The target is a DUF1854 domain-containing protein from Paenibacillus.

Target sequence: MSNLVYYRPEQGSQAPIRLYRSPEGMLVLEMEGGRYDKIRIAYGLPRAIPEGYIAVLSHTGERIALIHHLQLLDEESRQEVQRELERVHLLPRIERIESIVSDQDGWMWHVRTTCGDETIVLHAADEQLHQLSPSRWIIVNFNDHRCELQDLSALDVASRRQAEGWLRQYG

Starting minibinder: SLAENILKYLLKLAKKKPEVAARILKKVFDKGIIKLENIADALDVAKKFSEKDQKMIFKKMDEVVAKSQ

Folding the sequences together gives this model.
């Protein structure tokens, strides 16, 4: 990520960035140089400095900005980022698989979860898939979001067939 | 680049032996190999380190950022 914006305003500071939700509920980043819709938030060093080095990701998983610490944000932006980080910490369960489509080097799973619709980007199955039992999987998304296939056998038939077929071949 | 290659190797090593990866990453920082453009990849390597090792890496990253400003 050679064009990553490092946000650490000091005396004589950078223009402030702002993070907010659109009327449609999508998280938006506004900064000098652009407005980015459908962004995601990820932890940097969660075990030591949970509010430090927070990443802002595009909808495709590309890092757009790195926030040195959340305390540097205006209050409204900070609250929205904290709320999104809490959402990421939850373990959303996949309730339905709408589609699994390929691209050049990987796969996109378009899913509905207990926390809303998600796109899972899978490039390295050995790093992103963790089988906990015969029917239970944890899938690590590109932006450190995790989703759970809690019970493959409990999915609707269309979802289950897609997941089982894919996992048999690539899992 | 050298930094990119080392961090790619360390990402794989961190899955198996995170404490060893942390020791190596500290040395890589100390040699001045990690620049501002490498911080995101270093965060990926350190993501699953222990609390102690993440605190050490945080300090090293802050030093790189300070030198770049």
């Amino acid at each position: 990520m050679s064009n990553l914006v490092y946000y650490r305003p000091e005396q004589g500071s950078q223009a402030p960035i702002r993070l907010y939700r659109s009327p449609e509920g999508m998280l938006v980043l506004e900064m000098e140089g652009g407005r980015y819709d459908k962004i995601r938030i990820a932890y940097g060093l969660p075990r030591a400095i949970p509010e430090g080095y927070i990443a802002v990701l595009s909808h495709t998983g590309e890092r757009i900005a790195l926030i040195h610490h959340l305390q540097l944000l205006d209050e409204e932006s900070r609250q929205e980022v904290q709320r999104e980080l809490e959402r990421v910490h939850l373990l959303p369960r996949i309730e339905r698989i709408e589609s699994i489509v390929s691209d050049q080097d990987g796969w996109m799973w378009h899913v509905r979860t207990t926390c809303g619709d998600e796109t899972i980007v899978l490039h390295a199955a050995d790093e992103q898939l963790h089988q906990l039992s015969p029917s239970r999987w944890i899938i690590v998304n590109f932006n450190d979001h995790r989703c759970e296939l809690q019970d493959l056998s409990a999915l609707d038939v269309a979802s289950r067939r897609q997941a089982e077929g894919w996992l048999r071949q690539y899992g | 680049s050298l930094a990119e290659n080392i961090l790619k190797y360390l990402l794989k090593l961190a899955k198996k032996k995170p404490e060893v990866a942390a020791r190596i990453l500290k040395k890589v920082f100390d040699k001045g190999i990690i620049k501002l453009e490498n911080i995101a990849d270093a965060l990926d390597v350190a993501k699953k380190f222990s609390e102690k090792d993440q605190k050490m890496i945080f300090k090293k990253m802050d030093e790189v950022v300070a030198k770049s400003q």

Nothing here was measured: structures and outcomes alike are computed predictions.

## Trial 1: p.Leu43Lys + p.Asp44Glu

Here's what this pair does to the binder: it sharply lowers predicted affinity. In the parent sequence (the best design so far), Leu43 rests against target Gly44, Leu45, Tyr53 and Leu66, while Asp44 forms a salt bridge with target Arg63. The variant cannot be placed reliably. Burying a lysine in that greasy patch is the likelier culprit, though the changes aren't separated.

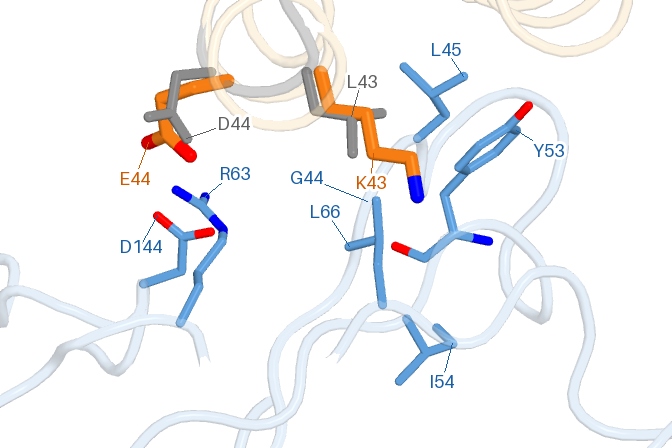
p.Leu43Lys + p.Asp44Glu overlaid on the parent pose, with old side chains gray, new ones orange, and target residues including Leu45, Tyr53 and Arg63 blue. Dashes in these pictures mark polar contacts in a single prediction; only those that persist from model to model count as bonds in the text.

## Trial 2: p.Leu36Ile + p.Phe49Arg

The predicted verdict is a large loss. Binder Leu36 only grazes target Tyr6, and binder Phe49, in a loop, hydrogen-bonds through its backbone to target Arg47. Afterwards, no dependable pose emerges. An arginine could still make that backbone bond, so losing the ring may matter, as may putting a β-branched isoleucine in helix 3.

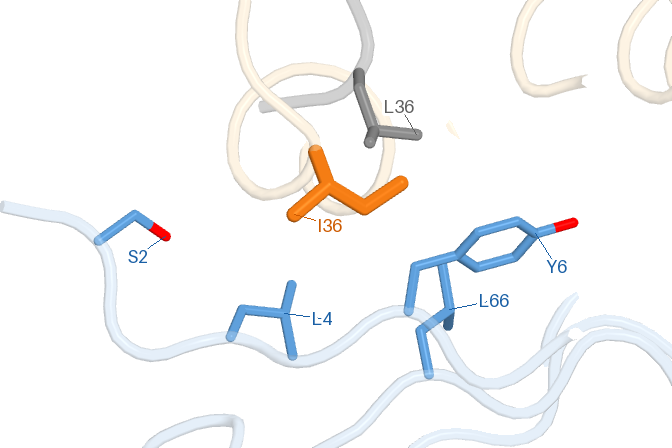
p.Leu36Ile with target Ser2, Leu4, Tyr6 and Leu66.

## Trial 3: p.Phe49Glu

With p.Phe49Glu in place, predicted binding is far weaker than for the parent sequence. The pose is again uncertain, even though glutamate should complement target Arg47. Since variants with either charge fare badly, the phenyl ring may be needed to hold the binder's loop in position.

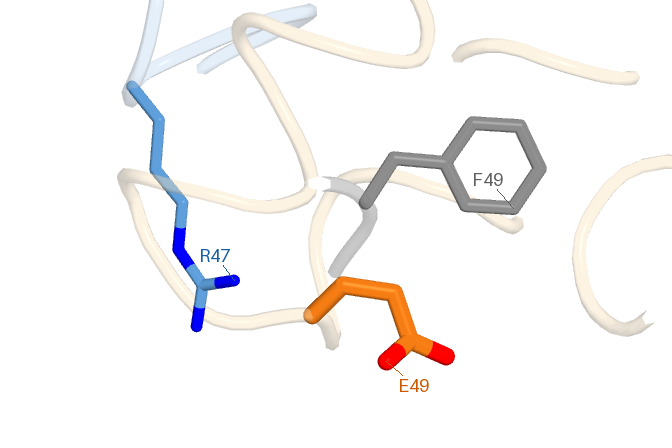
p.Phe49Glu overlaid on the parent pose beside target Arg47.

## Trial 4: p.Ala40Val + p.Lys48Asn

Predicted binding by this variant surpasses that of the parent sequence. Binder Val40 leans on target Arg63 as alanine did, with more nonpolar surface to offer. Binder Asn48 keeps the backbone bond to target Arg47 and now meets target Gly116 and Asp117, hydrogen-bonding to the latter. Either change could be responsible, and both carry forward.

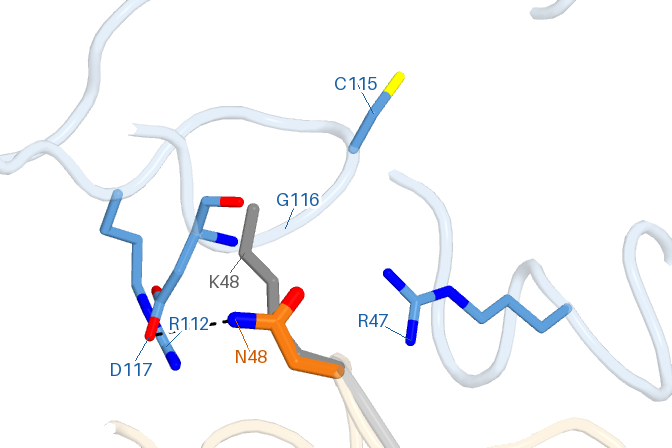
p.Lys48Asn, with the old binder overlaid on the new pose, near target Arg47, Gly116 and Asp117.

## Trial 5: p.Met61Val

Here's what p.Met61Val does: it lowers predicted affinity. Both side chains touch target Tyr53, but binder Lys55 loses contact with target Ala48. The shorter, branched valine may alter how helix 4 sits. Methionine stays.

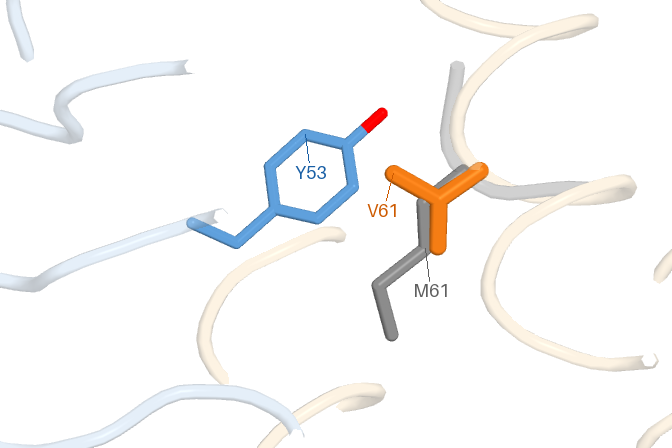
p.Met61Val beside target Tyr53.

## Trial 6: p.Leu43Phe + p.Ala66Ser

The computed verdict on this pair is a heavy loss. Binder Phe43 meets the same four target residues as leucine, and Ser66, like alanine, hardly reaches target Arg8. Salt bridges even appear from binder Asp41 and Asp62 to target Arg63 and Arg8, respectively. The contacts don't explain the drop, though a rigid ring may fit leucine's site poorly.

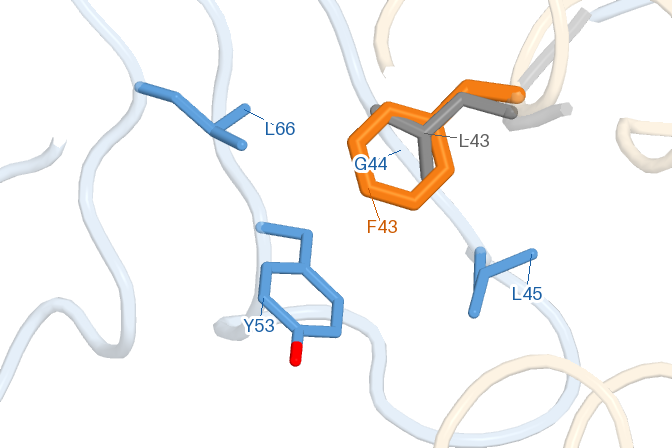
p.Leu43Phe among target Gly44, Leu45, Tyr53 and Leu66.

## Trial 7: p.Val40Glu + p.Asn48Arg

With these changes, modelled binding is weaker than for the parent sequence. Binder Glu40 gains a salt bridge to target Arg63 and touches target Leu4, while binder Lys47 bonds to the backbone of target Tyr43. Binder Arg48, however, gives up asparagine's contacts with target Gly116 and Asp117. That loss, or the cost of stripping water from glutamate, may outweigh the gains.

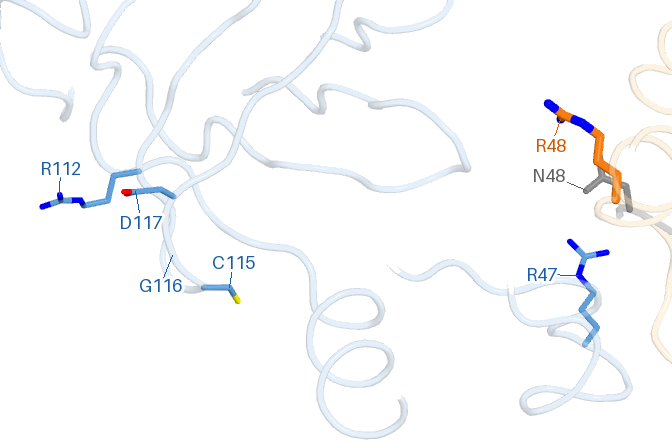
p.Asn48Arg near target Arg47, Gly116 and Asp117.

## Trial 8: p.Glu51Asp

Predicted binding by the p.Glu51Asp variant trails far behind the parent sequence. Binder Glu51 lies against target Arg47 and Ala48, whereas aspartate reaches only Arg47. Binder Lys47 also comes away from target Pro46. The charge is unchanged, which points to shorter reach or aspartate's weaker preference for helices.

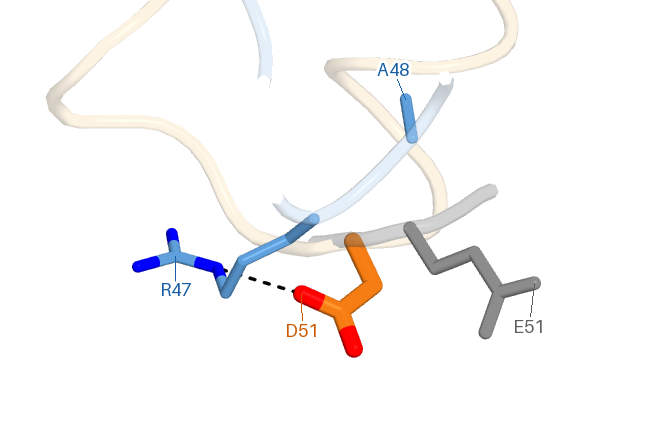
p.Glu51Asp beside target Arg47 and Ala48.

## Trial 9: p.Val45Ile + p.Asp62Ala

The verdict here is a large predicted loss. Binder Asp62 hydrogen-bonds to target Tyr53 and His68, while alanine merely brushes the tyrosine. Binder position 45 goes from a glancing touch on target Arg112 to no lasting contact. Removing the carboxylate is the more plausible cause, but it isn't tested alone.

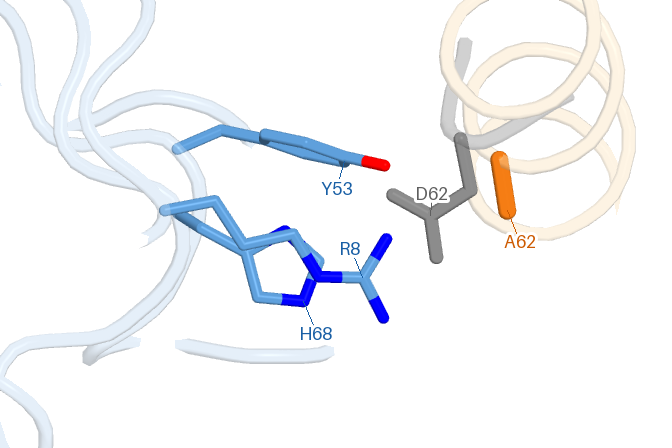
p.Asp62Ala with target Arg8, Tyr53 and His68.

## Trial 10: p.Lys55Arg + p.Met61Val

With both in place, predicted binding is stronger than for the parent sequence, so both carry forward. Binder Arg55 and Val61 touch target Ala48 and Tyr53, respectively, like their predecessors. Elsewhere, binder Val40 gains target Ala55, Asp41 pairs with target Arg63, and Lys47 bonds to the backbone of target Tyr43. In exchange, binder Leu43 leaves target Tyr53 and Leu66, and binder Asp62 loses its backbone bond to that tyrosine.

Trial 5 differs only in having Lys55, so arginine earns the credit in the Val61 background. Its longer side chain may preserve the contact with target Ala48 that lysine loses there.

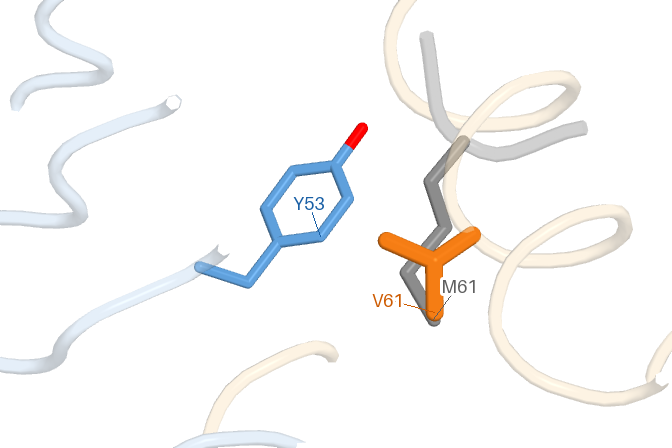
p.Met61Val next to target Tyr53.

## Trial 11: p.Ile39Pro

Here's what p.Ile39Pro does: it cuts predicted affinity steeply. Binder Ile39 nestles against target Leu66, but proline only skims target Tyr6. Neighbouring contacts reshuffle, with binder Val40 and Lys47 losing target Ala55 and Pro46, respectively. Proline lacks a backbone NH and probably distorts helix 3.

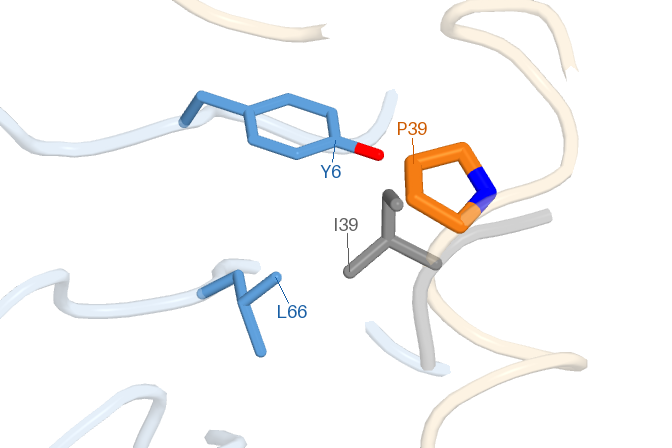
p.Ile39Pro with target Tyr6 and Leu66.

## Trial 12: p.Asp44Asn

The computed verdict on p.Asp44Asn is a loss. Binder Asp44 by now only just reaches target Arg63, and asparagine settles against target Asn143 instead. Despite some gains elsewhere, binder Arg55 and Asp62 lose their packing against target Ala48 and Tyr53. A negative charge near target Arg63 may help even without close contact.

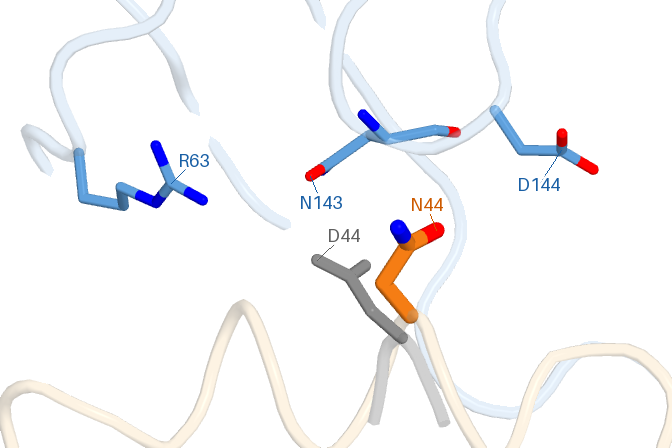
p.Asp44Asn with target Arg63, Asn143 and Asp144.

## Trial 13: p.Val61Ile + p.Val65Ser

With this pair, binding is expected to be much weaker than for the parent sequence. Binder Ile61 still touches target Tyr53, and Ser65 adds hydrogen bonds to target Tyr6 and Arg8. But the binder shifts, separating its Ile57 from target Leu45 and breaking the bond from its Asp62 to target Tyr53. The new polar contacts apparently don't compensate, and either change could drive the movement.

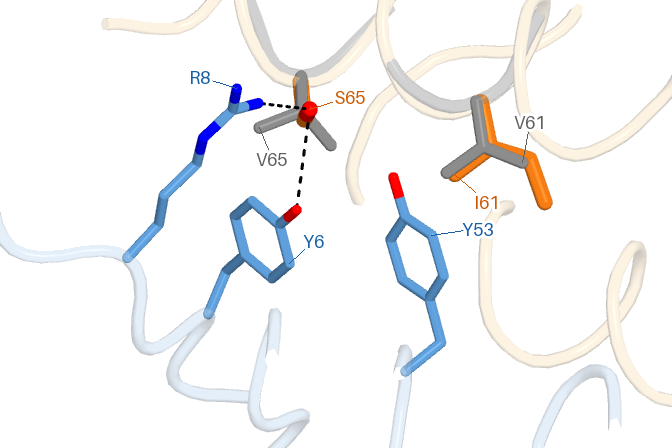
p.Val61Ile + p.Val65Ser, with the old binder overlaid on the new pose, near target Tyr6, Arg8 and Tyr53.

## Trial 14: p.Glu51Gln

Modelled binding by the p.Glu51Gln variant falls far short of the parent sequence. Glutamine keeps the contact with target Arg47, bonds to its backbone and reaches target Ala48. Meanwhile, binder Val40 and Asp62 lose packing against target Ala55 and Tyr53. The local contacts don't explain the loss, but together with trial 8 it suggests that glutamate's charge and length both matter.

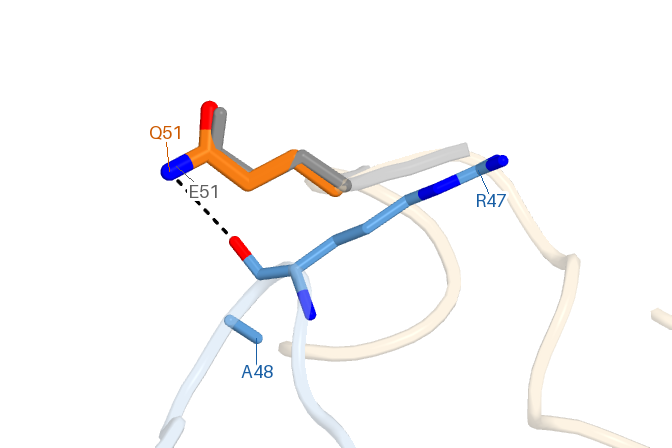
p.Glu51Gln beside target Arg47 and Ala48.

## Trial 15: p.Val61Tyr

Here's what p.Val61Tyr does: it greatly reduces predicted affinity. The new ring still meets target Tyr53, but the pose moves. Binder Arg55, Ile57 and Asp62 lose packing against target Ala48, Leu45 and Tyr53, respectively. A bulky aromatic probably levers helix 4 out of place.

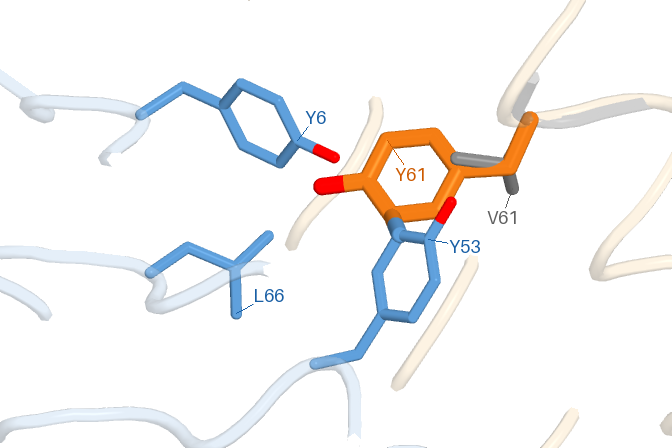
p.Val61Tyr, with the old binder overlaid on the new pose, near target Tyr6, Tyr53 and Leu66.

## Trial 16: p.Lys15Gly

The predicted verdict on p.Lys15Gly is a gain, and the change is kept. Neither lysine nor glycine at this helix 1 position makes lasting contact with the target. Binder Gln69 newly rests on target Tyr6, but the contacts offer no clear explanation.

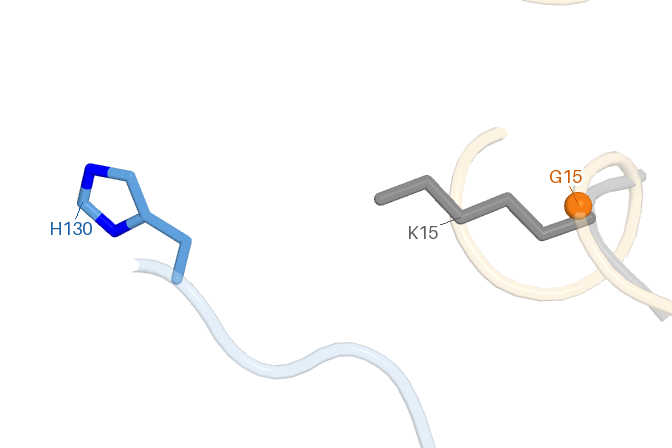
p.Lys15Gly with target His130.

## What the predictions favor

The best design carries p.Lys15Gly + p.Ala40Val + p.Lys48Asn + p.Lys55Arg + p.Met61Val. It is predicted to bind far better than the starting design, with a confidently modelled interface.

Final sequence: SLAENILKYLLKLAGKKPEVAARILKKVFDKGIIKLENIVDALDVAKNFSEKDQRMIFKKVDEVVAKSQ

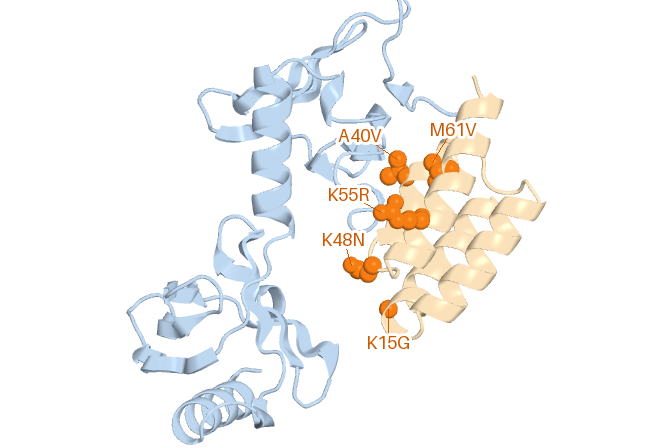
The final complex, with the target pale blue, the binder pale orange, and side chains that differ from the start as orange spheres.

The predictions favor a nonpolar face on binder helices 3 and 4. Binder Ile39, Val40 and Leu43 cover target Leu66, Ala55 and Leu45, respectively, while Ile57, Phe58, Val61 and Val65 spread over target Leu45, Ile49, Tyr53 and Tyr6. Valine at binder position 61 is favored only alongside Arg55.

Around that face, the favored binder has acids at 41 and 44 for target Arg63, glutamate at 51 beside target Arg47, and aspartate at 62 bonding to target Tyr53. Binder Asn48 and Phe49 present their backbones to target Arg47, and binder Gln54 bonds to the backbone of the same target loop.

The predictions argue against proline at binder position 39, tyrosine at 61, neutralizing 44 or 51, and shortening 51. Charge at 49 also looks costly, as do, from paired changes only, lysine or phenylalanine at 43 and alanine at 62. An extra hydrogen bond or salt bridge is no assurance of better predicted binding.